# Side-chain changes in an antibody Fv modelled against a halobacterial DUF5615 protein

The starting design is an antibody Fv placed against a DUF5615 domain-containing protein from unclassified Halobacteriales. All structures and effects on binding described here come from computation rather than experiment.

Target: MTGRENPISVLLDENVDRQVLAYLRAEGHEGEHVVDALDTGVEDRGDIAPYARKRDHVVVTKDTDFLAMDERNHAGVFFIDDHTLTAYEIATAIIRAVDAIGDRDSLRSVVFVDNWL

Starting design: VH: QVQLLESGGKLVKPGGSLRLSCAASGFTFSDHHMIWIRQAPGKGLEWISYIYAIFGRAIYADSLMGRFTISRDNAKNSLYLQMNSLRTEDTAVYYCARGGGDPGIWIYGPAPIDHWGQGTLVTVSS VL: DIVMTQSPLSLPVTPGEPASISCRSSQSLLYSNRYTFLEWYLQKPGQSPQLLIYLVSNRFSGVPDRFSGSGSGTDFTLKISRVEAEDAGVYYCMQKSPGSITFGGGTKVEIK

Predicted complex (target, then binder):
């Protein structure tokens, strides 16, 4: 175990490379990919925000609909603006943001992944 | 004490090239976004470029159309601006600037520009 | 690009009197129903700019409480409750949005 002080749990949207989750897990974080969550037959594919909120997941997404969403409808968002970012870049930026912010409640808003590159 | 020291400004003919440097000290350089901003004589401030801390990705003002390249060397605590195809309207004082030091509370957008160098004058004239 | 328009261009002020500087953007700066990255900078004569206000209304560390920022949408204001001689200089507003940073044209505050 890495002894991670403030682990987070993420939900990767379908357009986010699974390798992001592998990098995050290597650093002591947790999560799921939406394809795996939906394949277990748990929720409607068109509405991942309630699923993420119920599980206290920060959503990792490229979808701008999450920027406009009322904060009460999710449990946090890691938003990716530059779609050319590699999985390593995305994961590294998320890890840097989590470590610098340090507080789960502050992660309930939108965090722009690109700012942590 | 945070210090940003620009250098390389000089007189250059139109069409020429010039590389500006900014030496940083007094803070952990690799934790900060870095910015170039210029000010033509008697005019206001104009953003040129912004570079992220780790991966060297950069964003440029549209008006520059690929003539300028920002870069950084985190091992040398240095920021650079390579300027090509210089024009008389590029005459300005060029400032090196730093995005704020505590990104932990910046949930959205780049941190405020909390420290500016003293500037280096570039004159483009025949 | 988002155009930032400041008024007045020049503002002569008697020491001890209030000052008010306006900044207007060509489009709403309310990003994602939540965020407005609007900042104010002061450039004193012969000096580099310095940060005064970020996120519309937050004073940067060390900035006197006579400075206050307000506004929303497209209209923003910097106020100085009692101007002091050291407040002379050019004041710039600045917006940040994805891929875009633009400054206002400046307001020169002169002490009479």
């Amino acid at each position: 175990m890495t002894g991670r002080e403030n682990p987070i749990s993420v939900l990767l949207d379908e357009n986010v490379d699974r390798q992001v989750l592998a990098y995050l897990r290597a650093e002591g974080h947790e999560g799921e990919h939406v394809v795996d969550a939906l394949d277990t037959g748990v929720e409607d594919r068109g509405d991942i925000a309630p699923y993420a909120r119920k599980r206290d997941h920060v959503v990792v997404t490229k979808d701008t609909d999450f920027l406009a969403m009322d904060e009460r409808n999710h449990a946090g968002v890691f938003f990716i603006d530059d779609h050319t970012l590699t999985a390593y870049e995305i994961a590294t930026a998320i890890i840097r943001a989590v470590d610098a912010i340090g507080d789960r409640d502050s992660l309930r808003s939108v965090v722009f992944v690109d700012n942590w590159l | 004490q945070v210090q940003l020291l620009e250098s390389g400004g000089k007189l250059v003919k139109p069409g020429g090239s010039l590389r500006l440097s900014c030496a940083a000290s007094g803070f952990t350089f690799s934790d900060h976004h870095m910015i170039w901003i210029r000010q033509a004589p008697g005019k206001g401030l104009e953003w040129i470029s912004y570079i992220y801390a780790i991966f060297g990705r950069a964003i440029y003002a549209d008006s520059l159309m690929g003539r300028f390249t920002i870069s950084r060397d985190n091992a040398k605590n240095s920021l650079y601006l390579q300027m090509n195809s210089l024009r008389t309207e590029d005459t300005a004082v060029y400032y090196c600037a730093r995005g704020g030091g505590d990104p932990g509370i910046w949930i959205y957008g780049p941190a405020p520009i909390d420290h500016w160098g003293q500037g280096t004058l570039v004159t483009v004239s025949s | 690009d988002i155009v930032m328009t400041q008024s007045p261009l020049s503002l002569p002020v008697t020491p001890g009197e209030p000052a008010s500087i306006s900044c207007r953007s060509s489009q709403s700066l309310l990003y994602s129903n939540r965020y407005t990255f609007l900042e104010w900078y002061l450039q004193k004569p012969g000096q580099s700019p310095q940060l005064l206000i970020y996120l519309v209304s937050n004073r940067f560390s060390g900035v006197p409480d006579r400075f206050s920022g307000s506004g929303s949408g497209t209209d923003f204001t910097l106020k100085i409750s009692r101007v002091e001689a050291e407040d002379a200089g050019v004041y710039y507003c600045m917006q940040k949005s994805p891929g875009s940073i633009t400054f206002g044209g400046g307001t020169k505050v002169e002490i009479k």

Numbering is sequential along each chain. Binder residues are marked VH or VL, and unmarked residues belong to the target.

CDR-H2 surrounds the target's terminal L117 with VH Y52, I54 and F55, while VH R57 forms salt bridges with D82 and E89. In CDR-H3, the backbone of VH G109 hydrogen-bonds to N115. CDR-L1 meets L67, A68, E71 and V110. Each trial modifies the working design, the best obtained up to that point.

## 1. Changes in all three VH loops

Once VH H33->Y, R57->Y and P103->L are introduced, the predicted interaction weakens greatly, and no reliable pose emerges. VH H33 and P103 originally only graze the target, whereas VH R57 bridges two carboxylates and hydrogen-bonds to T84. Tyrosine cannot supply that charge, although crowding by the other enlarged side chains could also contribute.

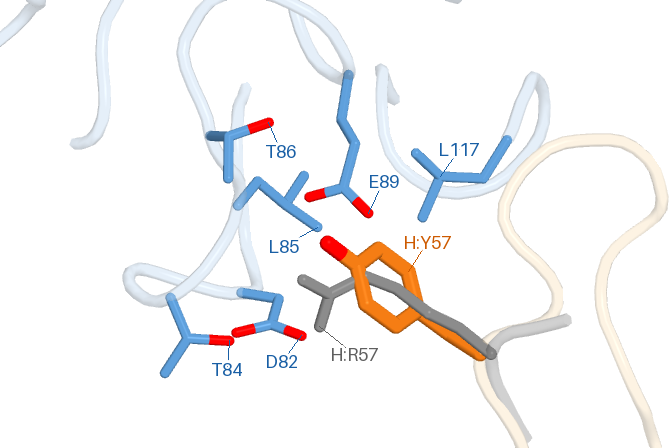
VH R57->Y is overlaid on the earlier pose near D82, T84 and E89, with the old side chain gray, the new one orange and target residues blue. Each close-up shows one of several predicted models, with close polar atoms joined by dashes; the discussion ignores those that don't recur across predictions.

## 2. Polar residues in CDR-H2 and CDR-L1

The variant with VH R57->T and VL N33->D shows a predicted affinity loss. Threonine hydrogen-bonds to E89 but forfeits both salt bridges, and the aspartate drops the asparagine's hydrogen bond to the A68 backbone. Both changes make the binder more negative, which probably suits this acidic surface poorly. New hydrogen bonds from VH Y52 to D82 and VL Y31 to D81 do not compensate.

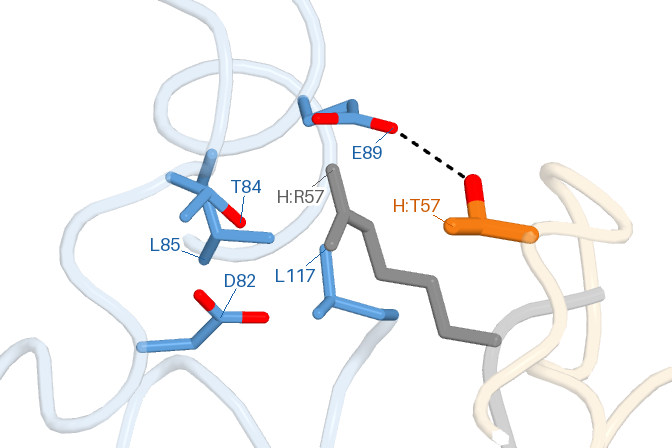
VH R57->T is shown beside D82, T84 and E89.

## 3. Changes in CDR-H1, CDR-H2 and CDR-L1

Modelled binding after VH H33->Y, VH R57->L and VL Y31->N is far weaker, again without a dependable pose. Leucine cannot pair with carboxylates, and asparagine removes the ring that lay against L67. Since the pose survives arginine's removal in trial 2, VH H33->Y, common to both collapses, is a suspect, though it is never tested alone.

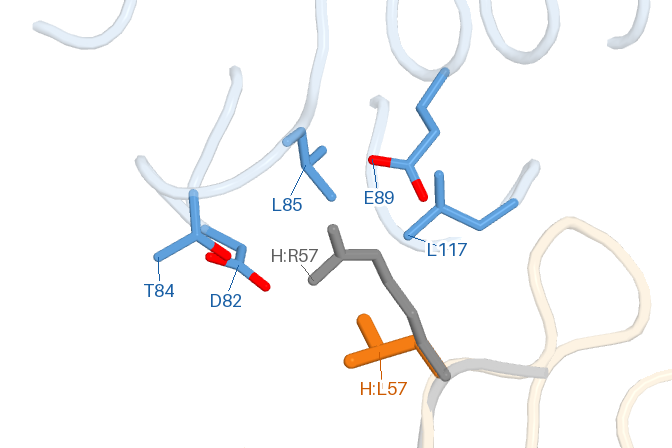
VH R57->L is superimposed on the earlier pose near D82, L85 and E89.

## 4. Larger side chains in CDR-H2 and CDR-L1

With VH I54->W, VL S32->L and VL N33->W, predicted affinity is roughly unchanged. The VH tryptophan retains the isoleucine's contacts with R96 and L117 and adds W116. The leucine reaches T64, L67, F79 and F112 where serine only brushed the surface, while the VL tryptophan trades a hydrogen bond for packing on A68. The added bulk appears tolerated without net benefit, and the starting design is retained.

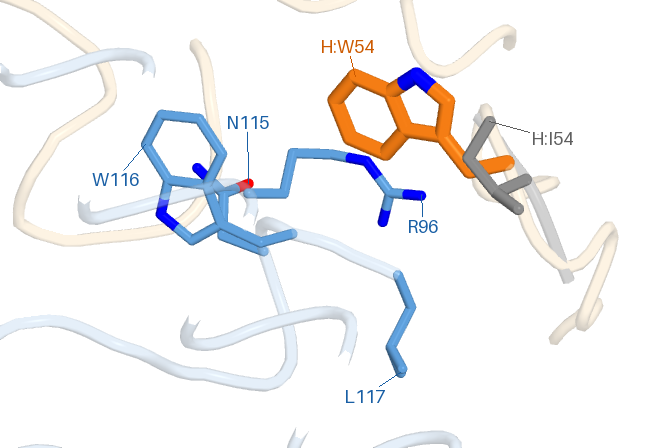
VH I54->W is shown with R96, W116 and L117.

## 5. Changes in CDR-H3 and CDR-L1

When VH P103->W, VH G109->S and VL Y31->L are introduced, the computed interaction weakens. Tryptophan rests on A100 and W116, which proline scarcely reached, serine preserves the backbone bond to N115, and leucine contacts T64 as well as L67. However, VL R34 and Y35 lose their packing on E71 and V110, suggesting that local gains come at the expense of CDR-L1's fit.

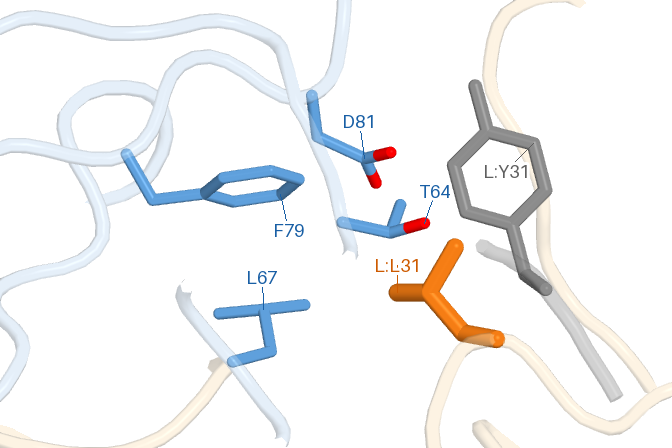
VL Y31->L is shown near T64, L67 and F79, with the old binder overlaid on the new pose.

## 6. Polar replacements in CDR-H2 and CDR-H3

VH F55->N with VH P110->S gives a predicted loss of affinity. The phenylalanine covers Y88, E89, T92 and L117. Asparagine still touches L117 and hydrogen-bonds to E89, but loses the remaining packing and the backbone bond to L117. VH position 110 only grazes N115 in either form, so removal of the ring is the likelier cause.

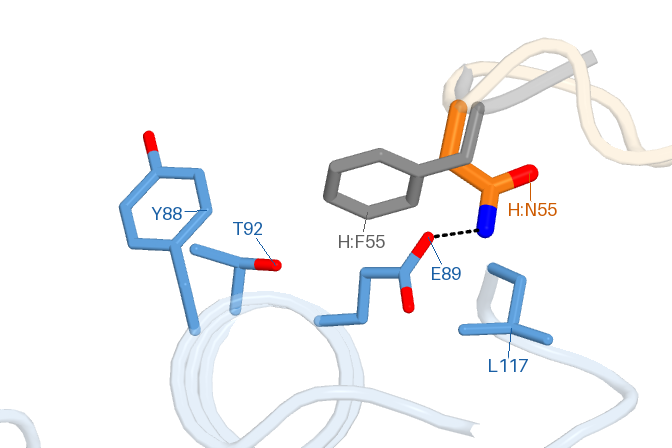
VH F55->N is shown among Y88, E89, T92 and L117.

## 7. Neighbouring positions in CDR-L3

Binding after VL P98->R, G99->R and S100->T is predicted to be stronger. The loop previously made almost no contact. VL R99 now lies against D81, although VL R98 and T100 find no stable partner. Nearby, VL Y31 gains a hydrogen bond to D81 and VL Y35 packs against F112. Positive charge near D81 and D82 plausibly helps, but the contributions cannot be separated. All three changes enter the working design.

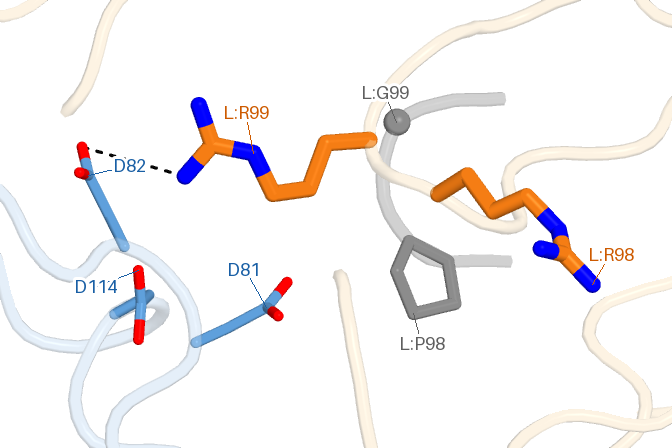
VL G99->R and P98->R are shown near D81, D82 and D114.

## 8. Aliphatic replacements in CDR-H3

Expected affinity after VH I107->L and A111->P is about the same. Isoleucine packs against I101 and V111, whereas leucine makes no persistent contact here, and proline, like alanine, only skims N115. The isoleucine's packing therefore seems dispensable in this setting. Neither change is kept.

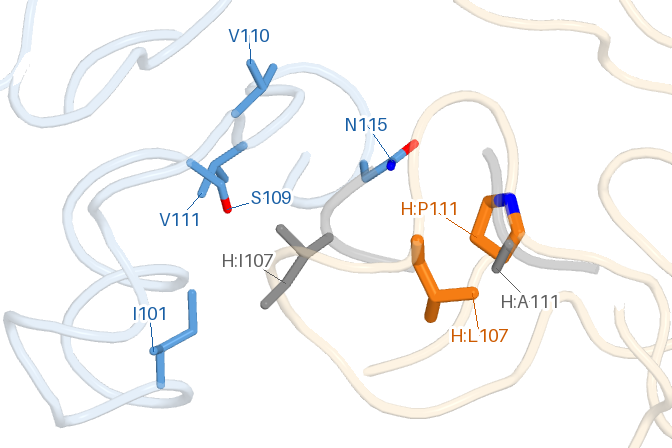
VH I107->L and A111->P are shown with I101, V111 and N115.

## 9. Aromatic positions in CDR-H2 and CDR-L1

Once VH F55->R and VL Y35->F are in place, the modelled interaction weakens. The VL phenylalanine retains L67 and F112 and also touches V110. The arginine, however, keeps only Y88 among the ring's former partners and brings its positive charge close to R96. Together with trial 6, this suggests that VH position 55 needs a broad nonpolar face, with charge repulsion a possible further penalty.

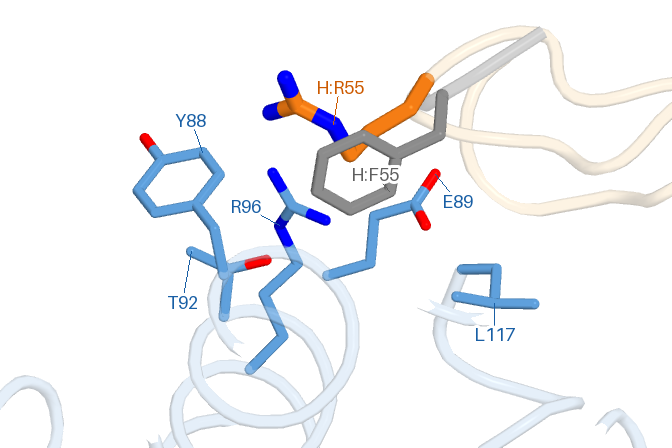
VH F55->R is shown with Y88, T92, R96 and L117.

## 10. Aromatic positions in CDR-H3

The variant carrying VH W106->L and Y108->T is near parity in predicted affinity. Leucine gives up the tryptophan's packing on W116 and backbone bond to N115, while threonine leaves S109 and only brushes V110 and F112. The contacts do not explain why these losses cost so little. The working design stays as it is.

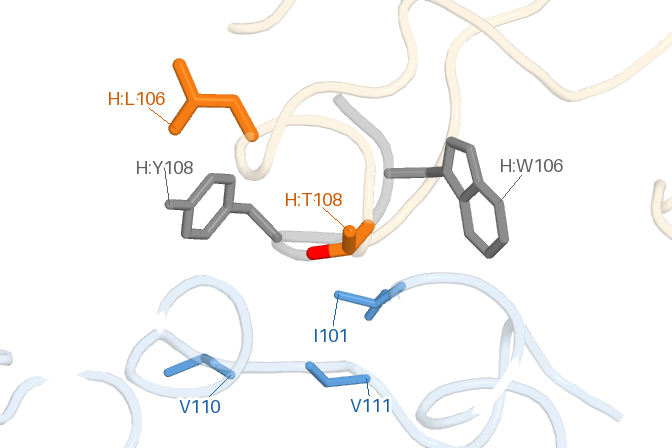
VH Y108->T and W106->L are shown near I101, V110 and V111, with the old binder placed on the new pose.

## 11. Hydrophobic residues in CDR-H3 and CDR-L1

Computed binding after VH I107->L, VL L29->F and VL L30->V is stronger. This time VH L107 keeps I101 and exchanges V111 for W116, to which its backbone also hydrogen-bonds. VH A53 gains a backbone bond to L117, and VH P110 packs on F112. Neither VL position contacts the target steadily before or after, but because the same leucine brings no gain in trial 8, they may act indirectly through loop shape. All three changes are carried forward.

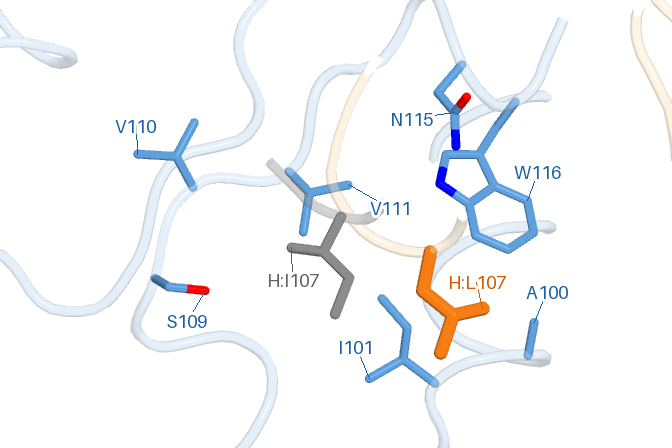
VH I107->L is shown with I101, V111 and W116.

## 12. Small residues in CDR-H3

With VH G109->L and A111->P, predicted affinity improves. Leucine preserves the glycine's backbone bond to N115 and adds a nonpolar side chain against F112, from which VL Y35 withdraws. Proline still scarcely contacts N115, although it may stiffen the loop. Its presence in the neutral trial 8 points toward leucine as the main contributor, without proving it. Both changes join the working design.

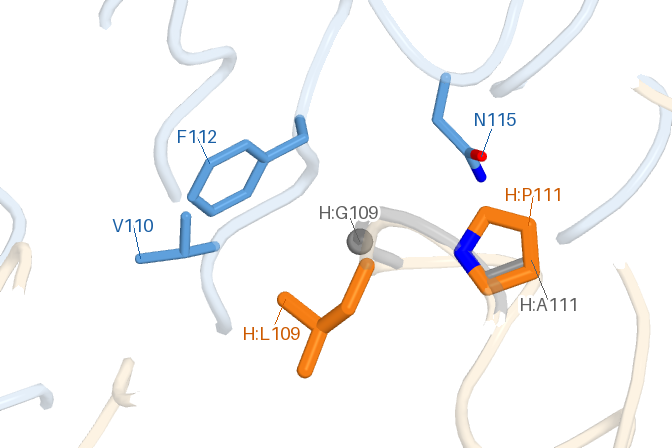
VH G109->L and A111->P are shown beside V110, F112 and N115.

## 13. Ring residues in CDR-H2 and CDR-H3

Introducing VH Y52->Q and P110->R weakens the predicted interaction. Glutamine retains L117 but loses the tyrosine's contact with D114. Arginine packs on F112 as proline did, yet neighbouring VH L109 loses its backbone bond to N115, perhaps because proline held the loop in shape. A new salt bridge between VH D31 and R96 does not make up the difference.

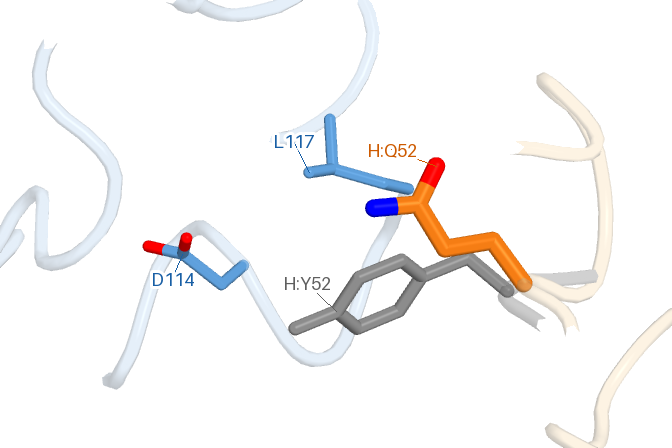
VH Y52->Q is shown with D114 and L117.

## 14. Changes in CDR-H2, CDR-L1 and CDR-L3

VH Y52->F, VL S32->T and VL R99->Y together give a large predicted affinity loss. Phenylalanine keeps L117 but not D114, and threonine loses the serine's packing on A68 and hydrogen bond to the L67 backbone. The new tyrosine reaches D114 and hydrogen-bonds to N115, abandoning the salt bridge that VL R99 now makes with D82. Since the D114 contact also lapses in neutral and improved variants, the VL losses seem the better explanation.

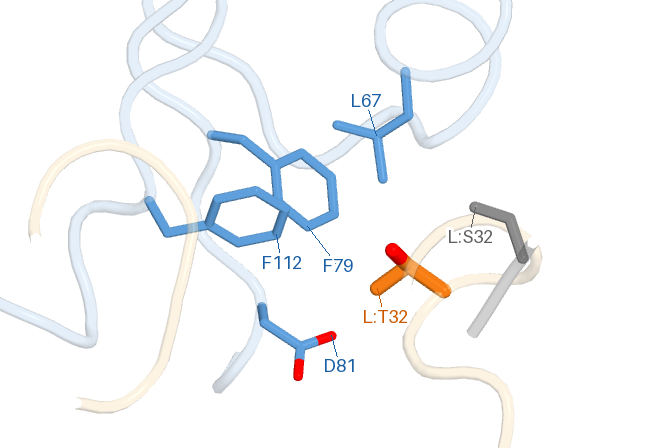
VL S32->T is shown near L67, F79 and F112, with the old binder superimposed on the new pose.

## The final design and the target's preferences

The best design is that of trial 12, which has a confidently modelled interface and is predicted to bind far better than the start. It carries VH I107->L, G109->L and A111->P, with VL L29->F, L30->V, P98->R, G99->R and S100->T.

Final design: VH: QVQLLESGGKLVKPGGSLRLSCAASGFTFSDHHMIWIRQAPGKGLEWISYIYAIFGRAIYADSLMGRFTISRDNAKNSLYLQMNSLRTEDTAVYYCARGGGDPGIWLYLPPPIDHWGQGTLVTVSS VL: DIVMTQSPLSLPVTPGEPASISCRSSQSFVYSNRYTFLEWYLQKPGQSPQLLIYLVSNRFSGVPDRFSGSGSGTDFTLKISRVEAEDAGVYYCMQKSRRTITFGGGTKVEIK

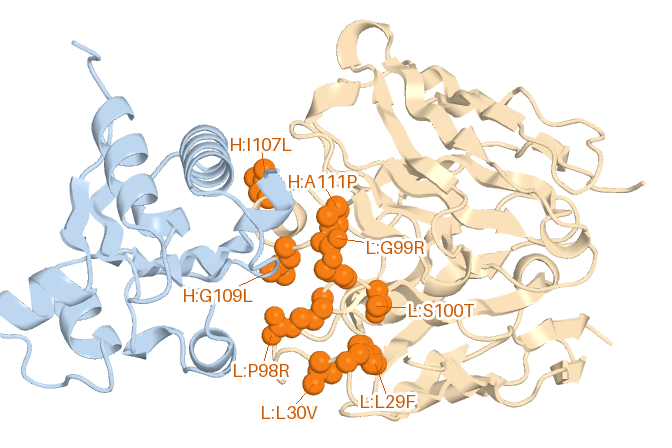
The final complex shows the target in pale blue, the binder in pale orange and the changed side chains as orange spheres.

The predictions favor positive charge facing the acidic D81, D82 and E89, supplied by VH R57 and VL R98 and R99, all of which form salt bridges in the final model. They favor aromatic rings at VH 52 and 55 around L117, and nonpolar residues at VH 107, 109 and 110 against I101, W116 and F112, supported by backbone hydrogen bonds to N115, W116 and L117. In CDR-L1, they support retaining VL Y31 against L67 and D81, and VL S32 against the L67 backbone.

Although every trial combines changes, the pattern argues against removing the arginines at VH 57 or VL 99, placing polar or positive side chains at VH 55, or introducing tyrosine at VH 33. Extra bulk and additional contacts do not by themselves ensure stronger predicted binding.